User: The target is a DUF1877 family protein from Alphaproteobacteria.

Target sequence: MGMVMYLRRATIADIARLQADPRGVPDFVFDDAAPEQDLVEFDKAWQALHFMLTGEAYGMGHALGIIAEETPMQSSDGIGSLEYSIVPPERMVTFDAALKSLDDGSLAQRYDPAAMAAQDVYLADSFLNEGPEALEYILQGVPALRRFAASCADAGCGAIRVLA

Starting minibinder: MKKEDLKDKKNRINAARKYFKEIYEESESEKNKELAKEALKEVKKAEKAYNKLKKSGKKLDFDILQALIYDFRFLKKIRFQMEDAPPKEGF

Predicted complex (target, then binder):
Amino acid sequence: MGMVMYLRRATIADIARLQADPRGVPDFVFDDAAPEQDLVEFDKAWQALHFMLTGEAYGMGHALGIIAEETPMQSSDGIGSLEYSIVPPERMVTFDAALKSLDDGSLAQRYDPAAMAAQDVYLADSFLNEGPEALEYILQGVPALRRFAASCADAGCGAIRVLA
Amino acid sequence: MKKEDLKDKKNRINAARKYFKEIYEESESEKNKELAKEALKEVKKAEKAYNKLKKSGKKLDFDILQALIYDFRFLKKIRFQMEDAPPKEGF
Repeated sequence: MGMVMYLRRATIADIARLQADPRGVPDFVFDDAAPEQDLVEFDKAWQALHFMLTGEAYGMGHALGIIAEETPMQSSDGIGSLEYSIVPPERMVTFDAALKSLDDGSLAQRYDPAAMAAQDVYLADSFLNEGPEALEYILQGVPALRRFAASCADAGCGAIRVLA
Repeated sequence: MKKEDLKDKKNRINAARKYFKEIYEESESEKNKELAKEALKEVKKAEKAYNKLKKSGKKLDFDILQALIYDFRFLKKIRFQMEDAPPKEGF
């Protein structure tokens, strides 16, 4: 596989501009001048974290389901096409509220690599073989994700979700 | 997880090296050649971080892992600045 899921904070104006001209999506998402907290990634842990948050490998409509939600990915046009989708601001408000209600200990207790393997979650066999060491890897991005979600919700922003 | 993660990172470094080396050597675009040259410098940084990660014992060193993750993100940024370049694969 090799693909990584990214979330990039986007204002309503950013979203409208990018929907009108998707060729701008790569430069927007990977802009090094943007604050570091406006982009989150999970390396190869993105689907395992999504599974721990939602109970499913992919999910639609789950309050905690923004990482690997089964939303149709679109292709940007122009230089260096990539696949993306839009997380609207109201979904970020819902996600932030739900994430605030789920403390780190309760999230960690959801770790179930056998259940992940049953749903073909990416790297689930590796997690199953490693046990508790893999949990630290899966959760390493959660503090940044909490700050990202709060920032989006507080500012009325959505996100661009990119699989690259 | 450490063994599979190290294999993943090594494969991505090798794919990026091959990709940018071919552009540096063969592209007709001077812009793309300069971007590839910059990317190859970053590939060397990624290789050094990988070697440190490999030497850190059984448990992943998350600071080194984060540096390597940043290197891969930077390589994608460079790729997406290129014009008329082939699709990336493997990194």

Reply: All structures and binding outcomes here are computed predictions, not experimental measurements.

User: What does Lys88→Leu do in the binder?

Reply: Computed binding stays about the same. Lys88, in a loop near the binder's end, hydrogen bonds to the backbone of target Ala164. Leucine's side chain cannot make that bond and finds no lasting partner, so the bond seems to matter little. The starting design stays in place.

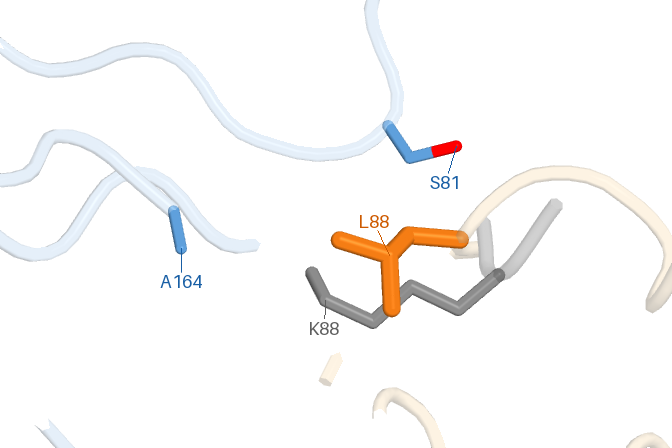
Lys88→Leu near target Ser81 and Ala164, with the old side chain gray, the new one orange and target residues blue. In every panel, a dashed line is a polar contact in that particular model; only those that persist from model to model count as bonds in the text.

User: What about Gln66→Phe/Lys77→Ile/Phe80→Ile/Met82→Arg?

Reply: This is a large predicted loss. In the binder's third helix, Gln66 hydrogen bonds to target Gln140, Lys77 forms a salt bridge with target Asp32, and Phe80 rests against target Pro26, Phe30, Gly80 and Leu82. Loop residue Met82 only grazes target Ile79. The candidate cannot be placed reliably on the target, so its contacts are unknown, and no single change can be blamed.

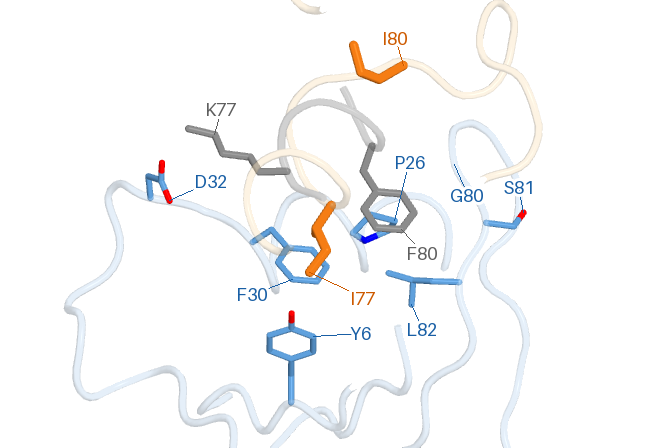
Phe80→Ile and Lys77→Ile laid onto the earlier design's pose, near target Pro26, Phe30, Asp32 and Leu82.

User: How does Leu60→Val fare?

Reply: The modelled interaction is essentially unchanged. Leu60 reaches from a binder loop to the ring of target Tyr137. The shorter valine gives up that contact and just brushes target Glu133, which suggests this packing is dispensable. The change is not kept.

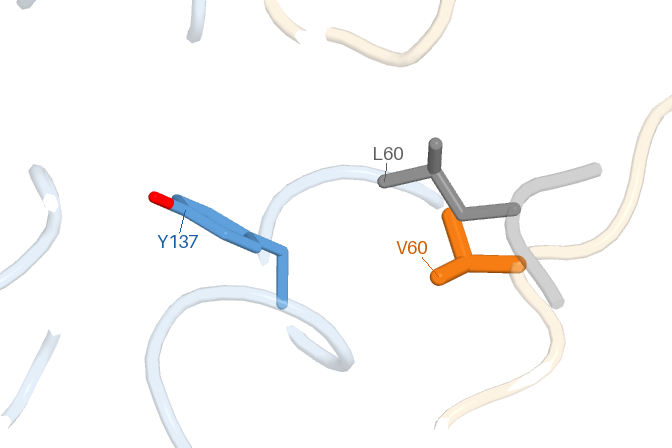
Leu60→Val beside target Tyr137.

User: And Lys59→Arg/Phe62→Tyr/Leu65→Ile/Lys77→Tyr?

Reply: Computed binding goes down sharply. Before the changes, binder Lys59 and Lys77 pair with target Glu136 and Asp32 respectively, while binder Phe62 and Leu65 both lean on target Tyr137. Three of the substitutions are chemically mild, yet the candidate has no dependable bound arrangement, leaving the cause unresolved.

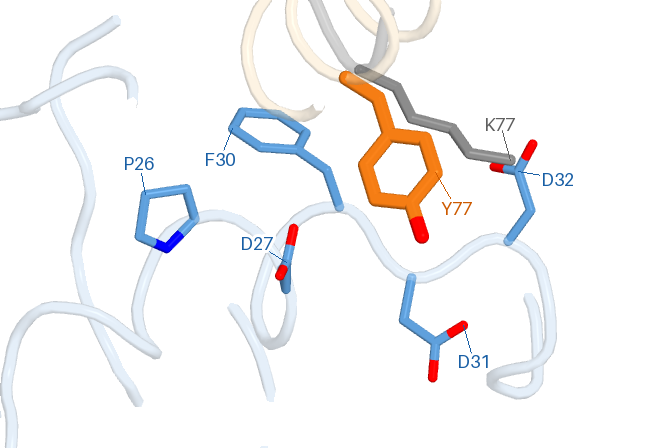
Lys77→Tyr laid onto the earlier design's pose, near target Phe30, Asp31 and Asp32.

User: What happens with Asp8→Tyr?

Reply: The modelled interaction gets much weaker. Asp8, in the binder's first helix, sits near the like charge of target Asp43 but forms a salt bridge with target Lys44. With tyrosine, the binder's placement becomes uncertain. Losing the bridge, adding a bulky ring, or both may outweigh any relief from repulsion.

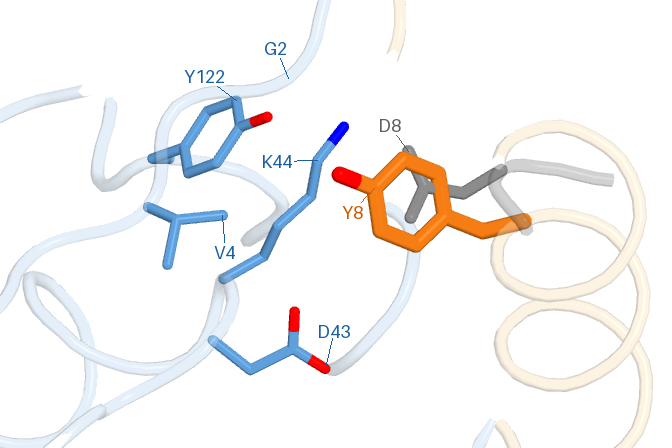
Asp8→Tyr near target Asp43, Lys44 and Tyr122.

User: What does Ile69→Gln do?

Reply: It brings a predicted gain, making this the best design so far. Ile69, in the third helix, lies against target Glu41 and Asp43. Glutamine keeps the Glu41 contact, and binder Lys76 now meets target Phe30. A polar amide plausibly suits this acidic patch better than a branched hydrocarbon does.

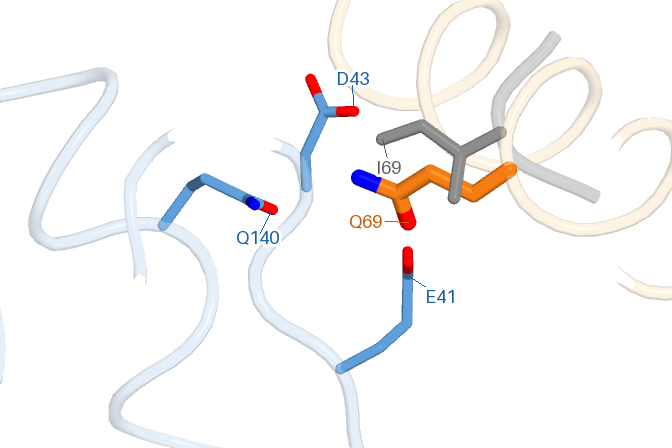
Ile69→Gln among target Glu41, Asp43 and Gln140.

User: With Gln69 carried forward, what about Asp5→Val?

Reply: Computed binding goes up by a large margin, and Val5 joins Gln69 in the best design so far. Asp5, in the first helix, holds a negative charge close to target Asp43. Valine removes that charge and settles against target Tyr137, while binder Met1 gains contact with target Glu133. Both the relieved repulsion and the new nonpolar contact probably help.

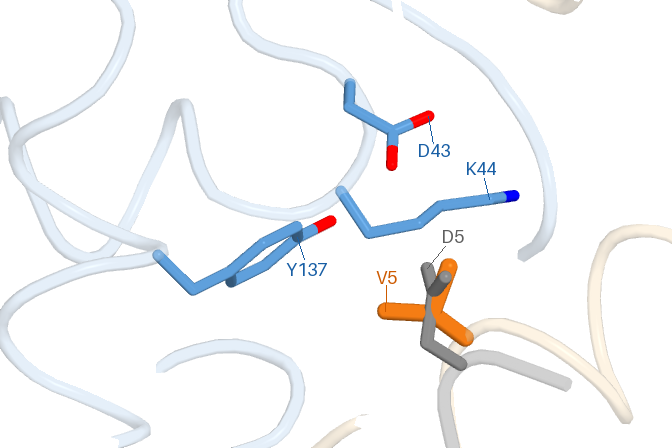
Asp5→Val near target Asp43, Lys44 and Tyr137.

User: How does Phe80→Ser compare with that design?

Reply: It gives a predicted loss, so Phe80 stays. Its ring covers target Pro26, Phe30, Ser81 and Leu82, of which serine reaches only Pro26. Elsewhere, binder Arg12 trades its salt bridge with target Asp43 for contacts with target Met1 and Gly2. The likely problem is that a small polar side chain leaves a mostly hydrophobic patch uncovered.

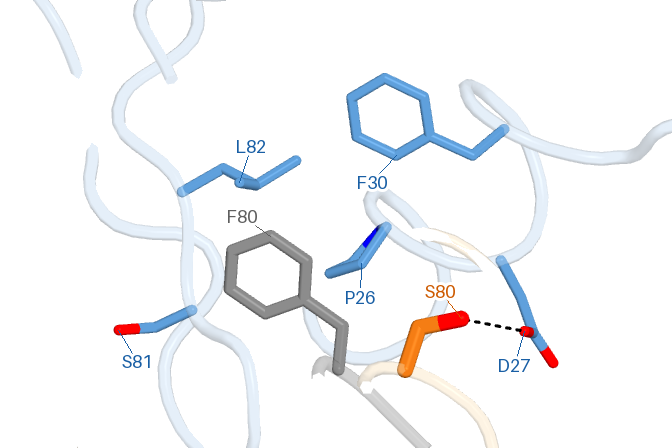
Phe80→Ser beside target Pro26, Phe30, Ser81 and Leu82.

User: And Phe74→Pro?

Reply: The modelled interaction gets far weaker. Phe74 only skims target Asp32, and proline makes no lasting contact. But binder Gln69, Lys77 and Phe80 lose their packing against target Glu41, Asp32 and Ser81 respectively. Proline lacks the backbone hydrogen that a helix needs, so it probably distorts the third helix, which carries all these binder residues.

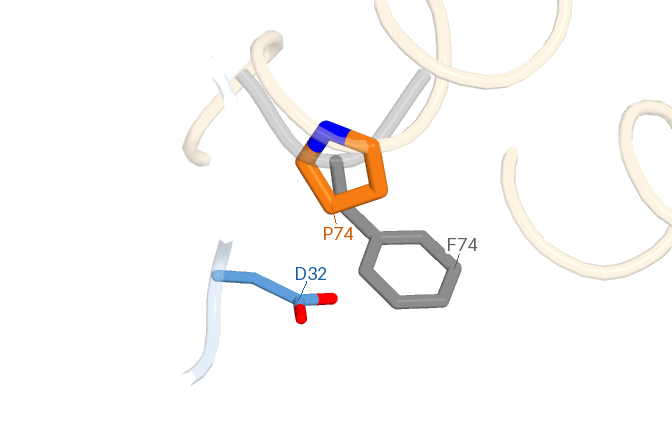
Phe74→Pro near target Asp32.

User: What comes of Met1→Val/Arg12→Glu/Leu65→Glu/Tyr70→Ile?

Reply: The result is a large predicted loss. On the binder, Val1 keeps most of methionine's contacts, and position 70 remains marginal. Glu12 pairs with target Lys44, whereas arginine pairs with target Asp43, and binder Asp8 loses its own bridge to that lysine. Binder Glu65 hydrogen bonds to target Gln140 but sits close to target Asp43. Extra negative charge near that aspartate may hurt, though the four changes cannot be separated.

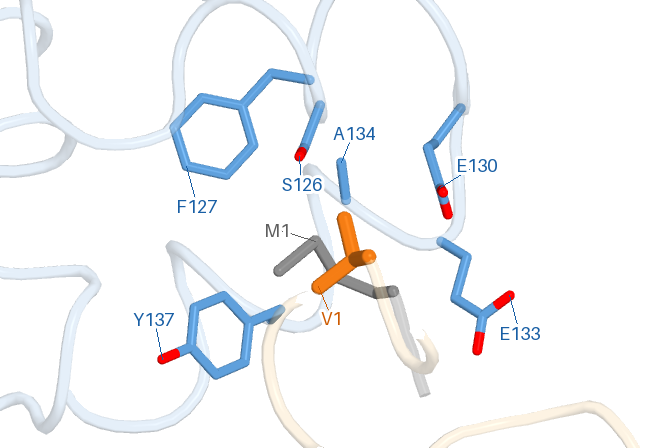
Met1→Val among target Phe127, Glu130, Glu133, Ala134 and Tyr137.

User: What about Arg73→Gly?

Reply: Computed binding drops steeply. From the third helix, Arg73 lies along target Tyr6 and Leu39 and forms salt bridges with target Glu36 and Glu41. Glycine leaves only faint contact with target Tyr6 and Phe30. Arginine seems to supply both packing and complementary charge, and glycine may also loosen the helix.

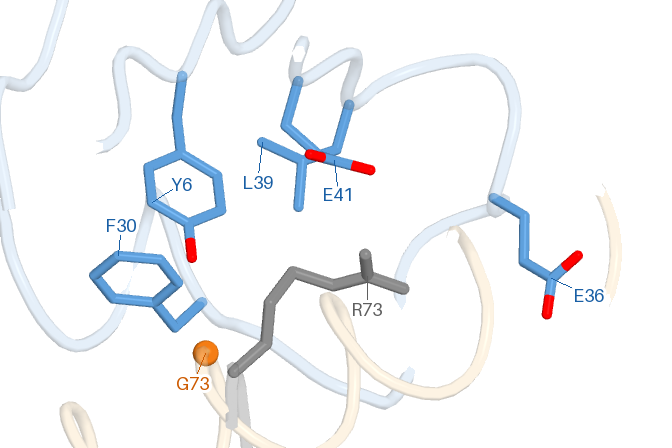
Arg73→Gly near target Tyr6, Phe30, Glu36, Leu39 and Glu41.

User: How does Glu4→Lys/Leu65→Val/Tyr70→Phe/Lys77→Ile do?

Reply: It suffers a heavy predicted loss. In the best design so far, binder Glu4 touches target Leu123, binder Lys77 engages target Phe30 and Asp32, and the other two positions make only light contact. The candidate has no trustworthy position on the target, so contacts cannot show which change is responsible.

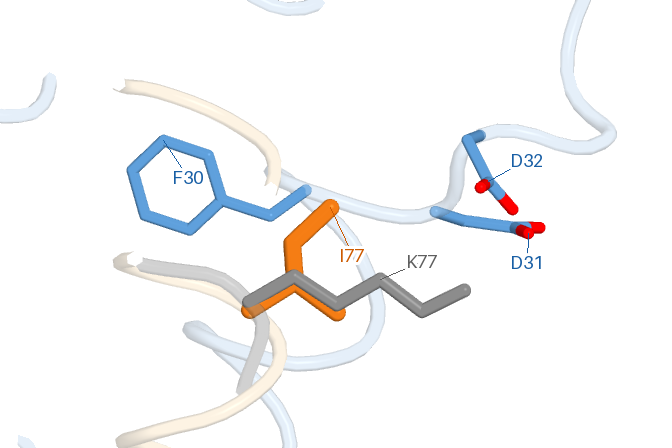
Lys77→Ile laid onto the earlier design's pose, beside target Phe30, Asp31 and Asp32.

User: And Met1→Phe/Lys9→Met/Val43→Ile/Phe62→Leu?

Reply: The modelled interaction weakens greatly. Binder Phe1 holds most of methionine's contacts, and binder position 43, in the second helix, has no steady target partner either way. Met9 gives up lysine's salt bridge with target Asp43. Leu62 keeps target Glu136 but leaves target Tyr137 and Gln140, and binder Val5 also loses that tyrosine. Any of these losses could contribute.

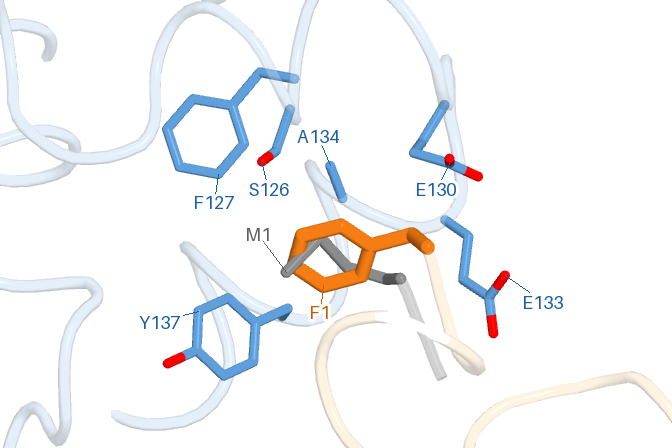
Met1→Phe among target Phe127, Glu130, Glu133, Ala134 and Tyr137.

User: What does Lys77→Ser do?

Reply: Computed binding holds roughly level, and Lys77 is retained. Serine loses the salt bridge with target Asp32, but still touches target Phe30 and adds a hydrogen bond to its backbone. Binder Phe74 also comes against target Asp32. These contacts may compensate, so losing this bridge need not explain the earlier candidates with isoleucine or tyrosine here.

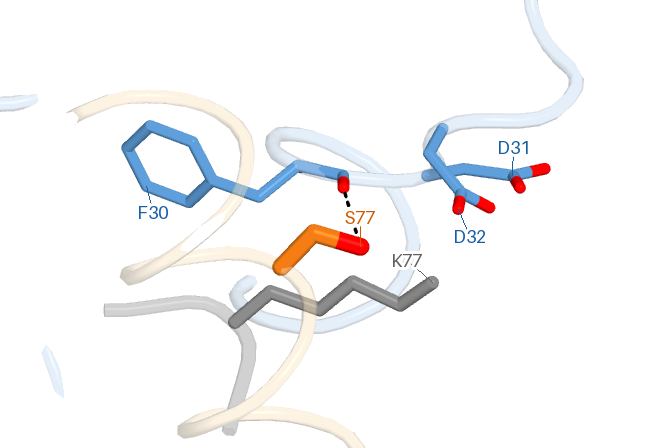
Lys77→Ser beside target Phe30, Asp31 and Asp32.

User: What about Val5→Ile?

Reply: There is no clear predicted gain or loss, so Val5 stays. Both side chains sit against target Tyr137. An uncharged, branched hydrophobic residue appears to be enough, with no evident benefit from the extra carbon.

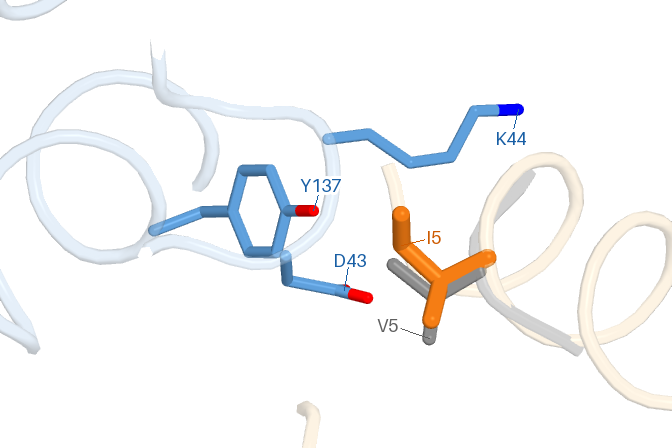
Val5→Ile near target Asp43, Lys44 and Tyr137.

User: How does Phe62→Ile/Phe74→Arg/Arg79→Tyr/Lys88→Leu fare?

Reply: The modelled interaction gets stronger, and all four changes are kept. Arg74 turns a glancing contact with target Asp32 into a salt bridge. Tyr79 rests on target Met1 and Gly80, where arginine only grazes target Ser81. Ile62 keeps target Glu136 and Gln140 but loses target Tyr137, and Leu88 gives up the bond to target Ala164. Binder Gln66 and Gln69 also gain hydrogen bonds to target Gln140, the former to its backbone. Arg74 and Tyr79 are plausible contributors, but neither is tested alone.

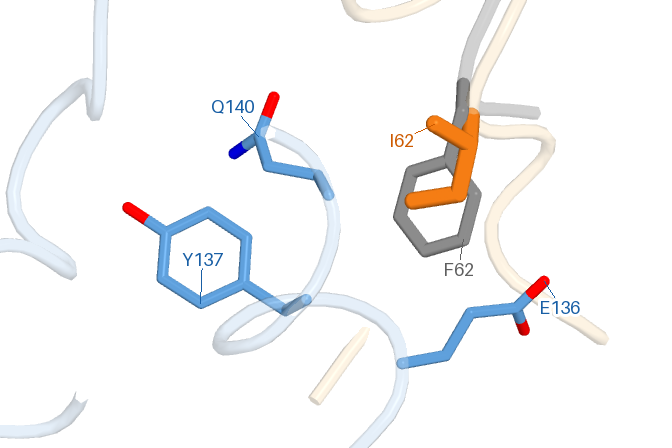
Phe62→Ile beside target Glu136, Tyr137 and Gln140.

User: Which design is best overall?

Reply: It carries Asp5→Val/Phe62→Ile/Ile69→Gln/Phe74→Arg/Arg79→Tyr/Lys88→Leu, a large predicted gain over the start, with a confidently modelled interface.

Final sequence: MKKEVLKDKKNRINAARKYFKEIYEESESEKNKELAKEALKEVKKAEKAYNKLKKSGKKLDIDILQALQYDFRRLKKIYFQMEDAPPLEGF

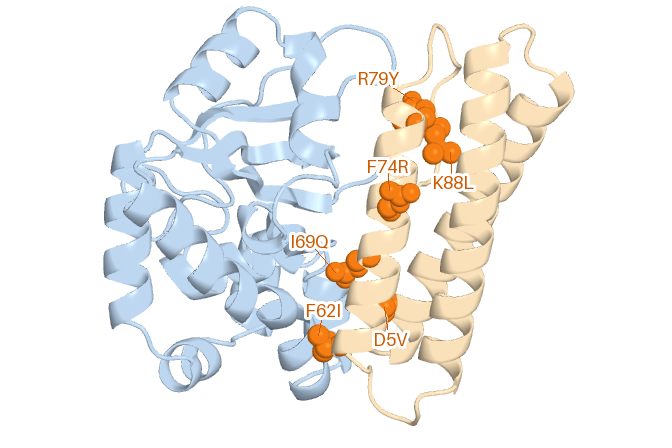
The whole final complex, with the target pale blue, the binder pale orange and side chains that differ from the start as orange spheres.

User: What does this target want from a binder?

Reply: The predictions favor a binder whose first and third helices meet the target's acidic residues with polar or positive side chains and cover its nonpolar patches. Single changes give the clearest guidance: valine or isoleucine at binder position 5 against target Tyr137, glutamine at 69 by target Glu41, arginine at 73 across target Tyr6, Leu39 and Glu41, and phenylalanine at 80 over target Pro26, Phe30 and Leu82. Aspartate at 8, paired with target Lys44, is strongly preferred to tyrosine.

Support for binder Arg74 and Tyr79, and for keeping binder Lys9 and Arg12 facing target Asp43, comes only from combined changes. Binder positions 60, 77 and 88 tolerate valine, serine and leucine respectively.

The predictions argue against an unpaired negative charge near target Asp43, against shrinking binder Arg73 or Phe80 to very small residues, and against proline within the third helix, even at a position that hardly meets the target.